Side-chain changes in a minibinder against a DUF2187 domain-containing protein

The target was a DUF2187 domain-containing protein from Lacticaseibacillus.

Target sequence: MKQAKEGMVVLCRANGNMEHDFVGRIQKCYENSALVEILDYAPQDRVNVQDLIGRTVIAFNRMKRSQTTQLATTQNQVKESVG

Starting binder: RLEAILRRIERFFRSLPPTRANVGKAMLALAKLVAFVEQEGESDLDRAAAELDEFMAEVLAEDDSGSPRVSEEAMEEALRRAVEAARRRLRRLR

Co-folded model of the target and the binder:
């Protein structure tokens, strides 16, 4: 479906290990799933994230490319770099 | 047949030192199995088991000597919870 690659930030649907949707960064791809580092999660999942050591494996069909993380290199767009 | 794979994962990780890293690795192995079944169904469980063996070998090779210990009771509870969550997800895929 999408071209998942290492480093990509994805929106992940809850999958039983996580009670709520979360944001992850792909660390390693497998044939139909990826190991993702958990970047953002609902407070109710804090213990689950600790148990998962900050990572989970999730199928590609539960991922959606995060379209709101574009332009991170221009995040501030502050034109005055003068003191 | 799927249940046998679940029991094998649980038995394997129960034999390891009770650390947070090992709990997490068990949860990752279960997540990988669920992801495989979600994508492939139950038609090729021999391959699912082989992929799990490779995955477990990879995560066991990670250096986690600094991982905090947990009690044996906490380890067993975490494994039970993880297996039941995986079983619930697999039931929904049927």
């Amino acid at each position: 479906m999408k071209q998942a690659k290492e480093g990509m930030v994805v929106l992940c649907r809850a999958n039983g290990n996580m009670e709520h949707d979360f944001v992850g960064r792909i660390q390693k791809c497998y044939e139909n799933s990826a190991l993702v580092e958990i970047l953002d999660y609902a407070p109710q999942d804090r213990v689950n994230v600790q148990d998962l050591i900050g990572r989970t494996v999730i199928a590609f069909n539960r991922m959606k490319r995060s379209q709101t993380t574009q332009l991170a290199t221009t995040q501030n767009q502050v034109k005055e770099s003068v003191g | 047949r799927l249940e046998a794979i679940l029991r094998r994962i649980e038995r394997f990780f129960r034999s390891l030192p009770p650390t947070r890293a090992n709990v997490g690795k068990a949860m990752l192995a279960l997540a990988k199995l669920v992801a495989f079944v979600e994508q492939e169904g139950e038609s090729d469980l021999d391959r699912a088991a082989a992929e799990l063996d490779e995955f477990m070998a990879e995560v066991l090779a990670e250096d986690d000597s600094g991982s905090p210990r947990v009690s044996e009771e906490a380890m067993e509870e975490a494994l039970r919870r993880a297996v039941e969550a995986a079983r619930r997800r697999l039931r929904r895929l049927r």

Every structure and every effect on binding described here was computed by a model, not measured.

1. The predicted effect of E51R on binding was strongly unfavorable. E51, on binder helix 3, sat near the target's E31, so on paper arginine would have turned a repulsion into an attraction. Instead, the variant could not be placed reliably on the target, leaving no new contacts to explain the loss. The starting design was kept.

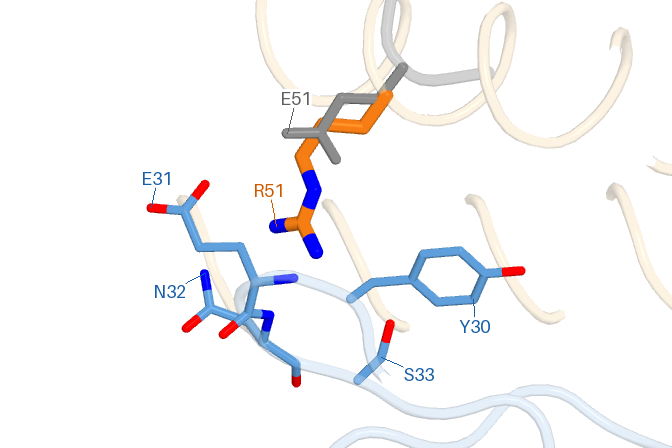
E51R overlaid on the earlier design's pose, with the old side chain gray, the new one orange, and target residues Y30, E31, N32 and S33 blue. These views use one predicted model apiece and draw its polar contacts as dashes; the text goes by what most predictions agree on, which may be fewer bonds.

2. For A85E, the binding outlook was predicted to be negative. A85, on binder helix 4, had no consistent contact with the target, and the glutamate variant had no dependable bound structure. A larger, charged side chain may have disturbed the binder's own packing, but the contacts did not settle this. The change was dropped.

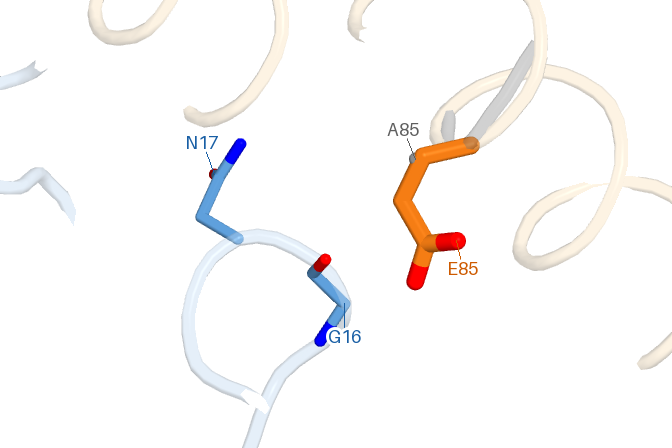
A85E overlaid on the earlier design's pose, with target residues G16 and N17.

3. With L28V, binding was expected to decrease relative to the starting design. L28, on binder helix 2, rested against the target's R55 and T56, whereas the valine variant's placement was uncertain. Valine is shorter and less comfortable in a helix, and either could have mattered. Leucine stayed.

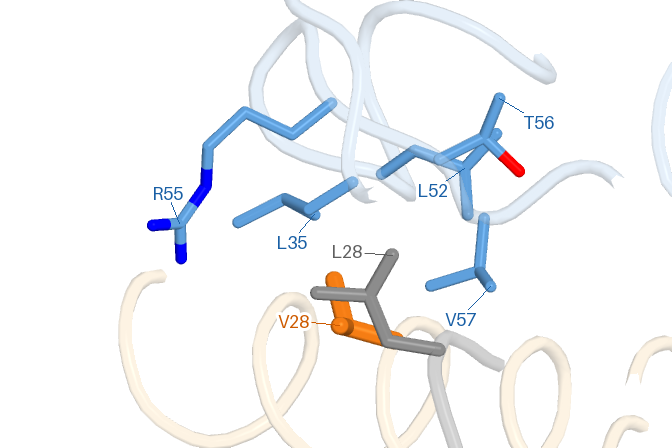
L28V with target residues L35, L52, R55, T56 and V57.

4. The E38R variant was predicted to bind much less strongly than the starting design. E38, on binder helix 2, lay against the target's N61 and R62 and formed a salt bridge with the latter. The variant gave no trustworthy complex, plausibly because it removed that bridge and brought two positive charges together. Glutamate was retained.

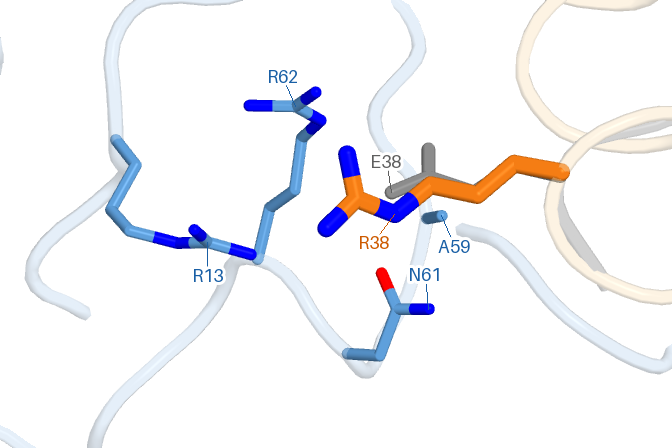
E38R overlaid on the earlier design's pose, with target residues R13, A59, N61 and R62.

5. In the K32F variant, the binder's modelled hold on the target was stronger. K32, on binder helix 2, had leaned on the target's V57, and phenylalanine kept that contact while also reaching the target's Y30. A nonpolar ring probably suited this patch of valine and tyrosine better than a flexible, charged chain did. This became the best design so far.

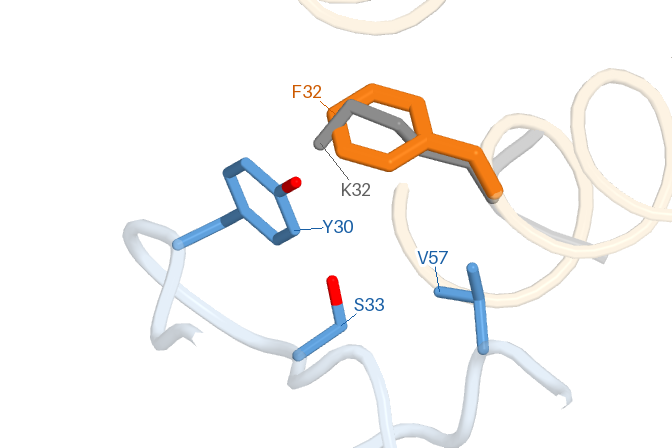
K32F with target residues Y30, S33 and V57.

6. By the model's reckoning, F55M made a weaker binder than the best design so far. From helix 3, the binder's F55 covered the target's Y30 and V57. Methionine reached only Y30, and the hydrogen bond from the binder's E58 to that tyrosine also disappeared. The broad, rigid ring seemed better able to span both residues, and F55 stayed.

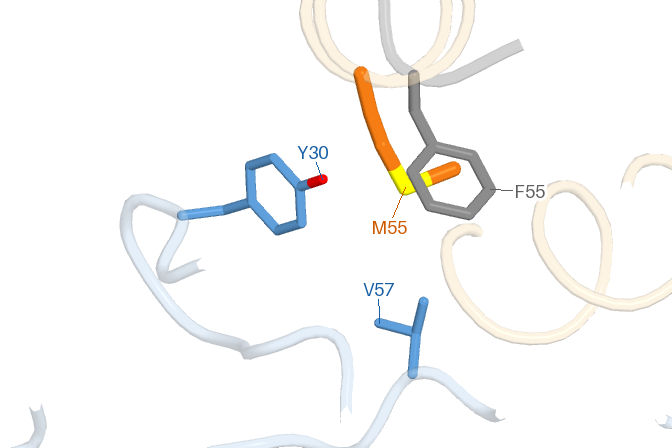
F55M with target residues Y30 and V57.

7. The computed effect of A31R on binding was very unfavorable. A31, on binder helix 2, only grazed the target's N17, T56 and V57, and with arginine no reliable binding arrangement emerged. Light contact need not mean spare room: the methyl group probably occupied a gap too tight for a long, charged side chain. Alanine was kept.

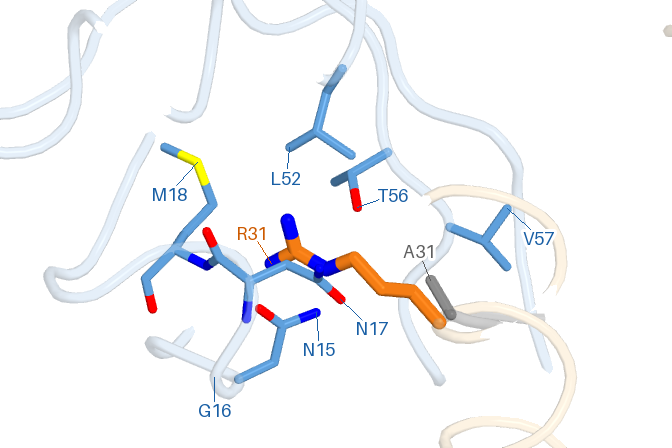
A31R overlaid on the earlier design's pose, with target residues including N17, T56 and V57.

8. The predicted binding outlook for E40F was negative. E40, on binder helix 2, sat close to the like charge of the target's E31, but also touched and hydrogen-bonded to the target's N32. Phenylalanine lay against both residues without that bond. Removing the repulsion apparently did not make up for putting a bulky ring beside this polar loop, and the change was dropped.

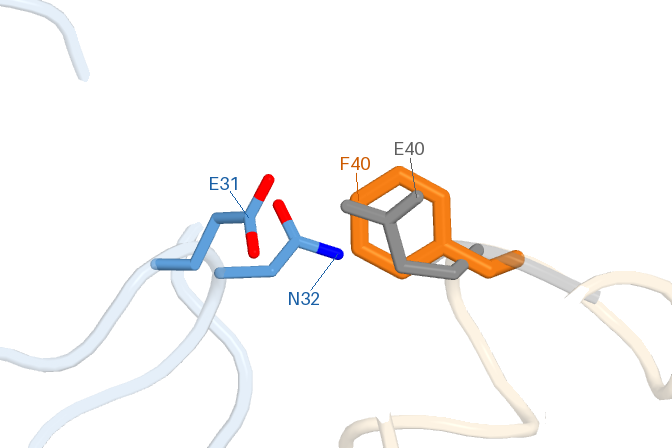
E40F with target residues E31 and N32.

9. With F36W, binding was expected to increase over the best design so far. F36, on binder helix 2, had made no lasting target contact, while tryptophan reached the target's E31 and N32. Nearby, the binder's E38 gained a backbone hydrogen bond to target N61, and its Q39 traded contact with target A59 for hydrogen bonds to the backbone of target F60 and N61. The larger ring may have helped seat this whole stretch of helix. W36 was carried forward with F32.

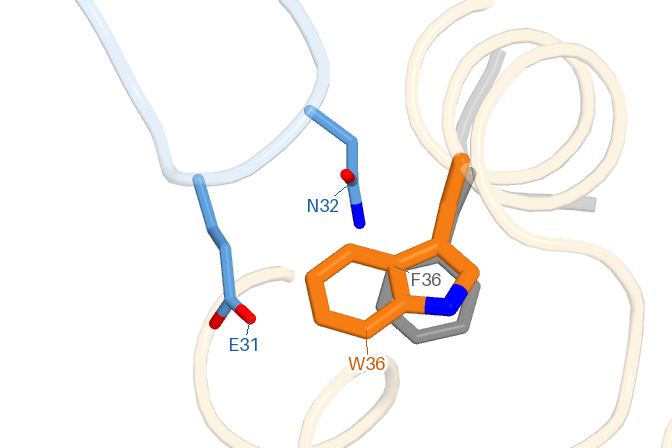
F36W with target residues E31 and N32.

10. The E40H variant was predicted to bind about as strongly as the best design so far. With W36 present, the binder's E40 no longer hydrogen-bonded to the target's N32 and merely sat near the target's E31. Histidine removed the like-charge pairing and touched N32, but neither seemed to be worth much. E40 remained.

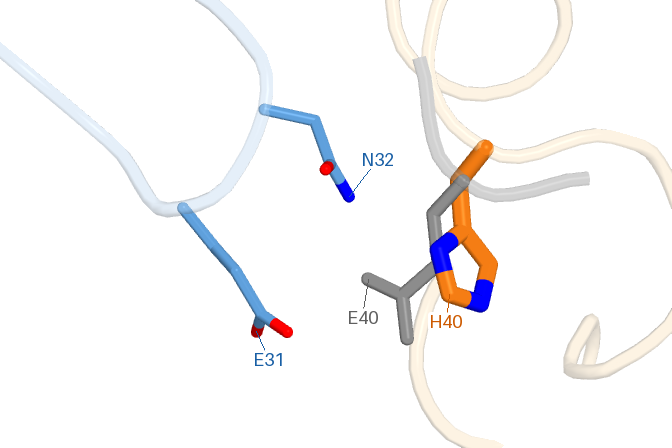
E40H with target residues E31 and N32.

11. In the E40Y variant, the binder's computed hold on the target was far weaker. Where glutamate had only been close to the target's E31, tyrosine contacted the target's N32 and hydrogen-bonded to it. However, the binder's W36 lost both E31 and N32, and its E38 lost the backbone hydrogen bond to target N61. Tyrosine probably competed with tryptophan for the same loop, so its new bond came at a high price. The change was not kept.

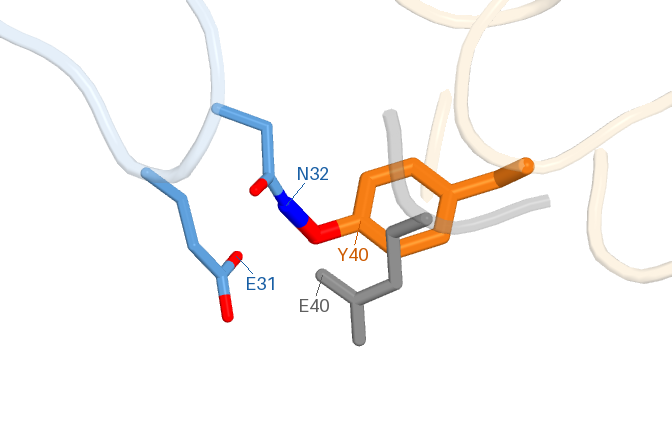
E40Y with target residues E31 and N32.

12. The model rated V59L a stronger binder than the best design so far. V59, on binder helix 3, had no regular contact with the target, and the longer leucine just brushed the target's R55. So faint a contact hardly explained the gain, although leucine's greater preference for helices may have contributed. L59 joined F32 and W36.

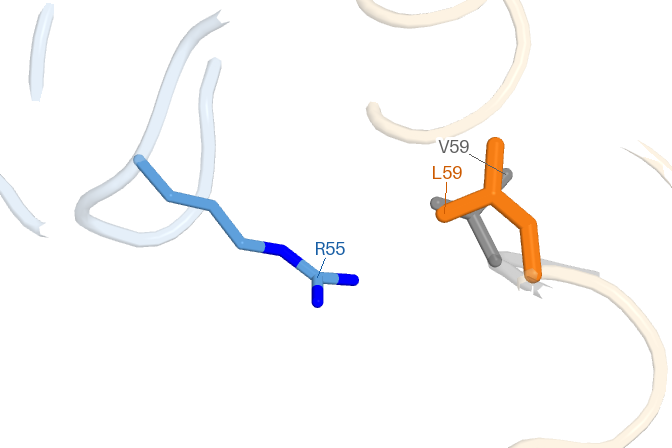
V59L with target residue R55.

13. The predicted effect of G24A on binding was favorable. G24, on binder helix 2, had only skimmed the target's D51 and I53, whereas alanine settled against the target's L52 and I53. The added methyl group likely filled a small hydrophobic space, and replacing glycine may also have steadied the helix. A24 was carried forward.

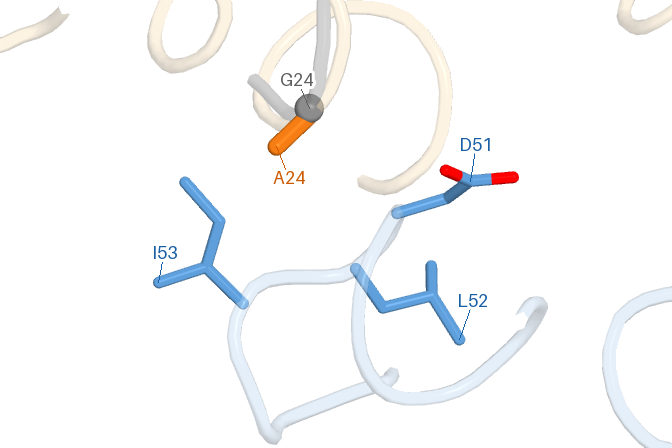
G24A with target residues D51, L52 and I53.

14. For R47G, the computed binding outlook was roughly neutral. R47, on binder helix 3, formed a salt bridge with the target's E31, and glycine had no persistent target contact. The bridge apparently added little, as often happens when charged groups can interact with water about as well as with each other. With no clear gain from the change, R47 stayed.

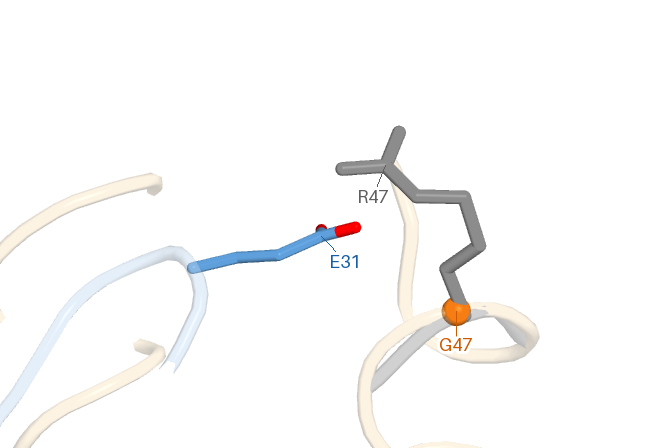
R47G with target residue E31.

15. With A24L, binding was expected to fall far below that of the best design so far. Leucine met the same target residues as alanine, L52 and I53. Elsewhere, the binder's A31 came against target V57, while its E51 lost both its packing against target E31 and a hydrogen bond to that residue's backbone. These distant shifts suggested that leucine was too large and had tilted the binder. Alanine was retained.

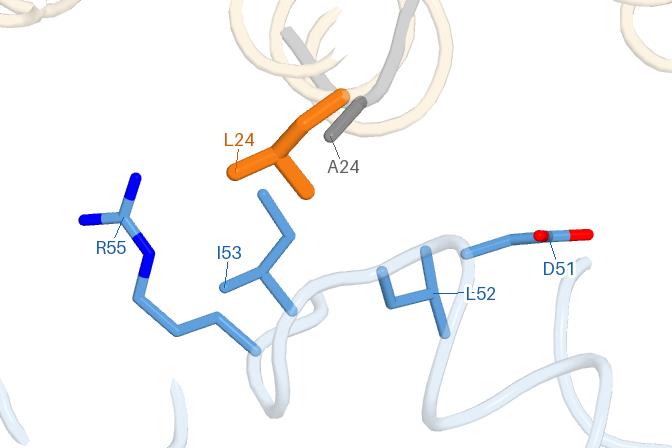
A24L with target residues D51, L52, I53 and R55.

16. The E38L variant was predicted to bind much less strongly than the best design so far. Leucine contacted the target's A59, N61 and R62, but lacked glutamate's salt bridge to R62 and backbone hydrogen bond to N61. The binder's L28 and A31 gained contact with target V57, as did its E40 with target N32, while its E51 lost its packing and hydrogen bond to target E31. Together with E38R, this suggested that the negative charge mattered more here than extra packing. E38 stayed.

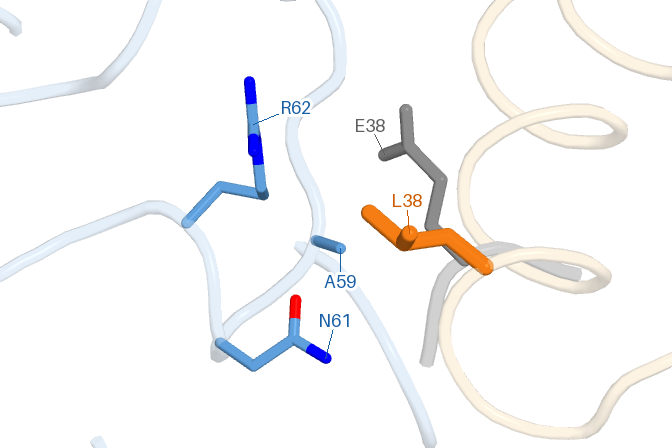
E38L with target residues A59, N61 and R62.

The best design overall came from step 13 and combined G24A, K32F, F36W and V59L. It was predicted to bind far better than the starting design, and its interface was modelled with confidence.

Final binder: RLEAILRRIERFFRSLPPTRANVAKAMLALAFLVAWVEQEGESDLDRAAAELDEFMAELLAEDDSGSPRVSEEAMEEALRRAVEAARRRLRRLR

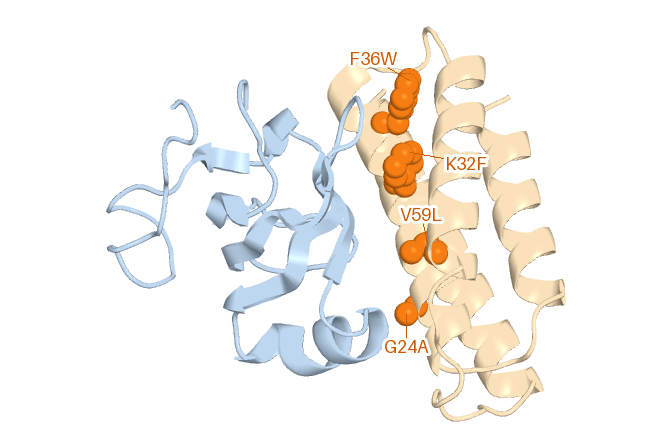
The final complex, with the target pale blue, the binder pale orange, and side chains that differ from the start as orange spheres.

For this target, the predictions favored an interface carried by binder helix 2 and supported by helix 3. At its center, they preferred phenylalanines at binder positions 32 and 55 over the target's Y30 and V57, and leucine at 28 against the target's L35, R55 and T56. Binder position 36 did better with tryptophan, which reached the target's E31 and N32. Position 38 favored glutamate opposite the target's R62, with the binder's Q39 hydrogen-bonding alongside. Alanine suited binder positions 24 and 31, with 24 preferring it to both glycine and leucine, and leucine helped at 59 for less obvious reasons.

The predictions argued against shortening the binder's L28, removing the ring at 55, or placing phenylalanine or tyrosine at 40, where histidine was tolerated. They also disfavored arginine at binder positions 31 and 51 and glutamate at 85. Charge pairs had to be judged individually: the binder's R47 could give up its salt bridge at little predicted cost, while both replacements of its E38 were heavily penalized.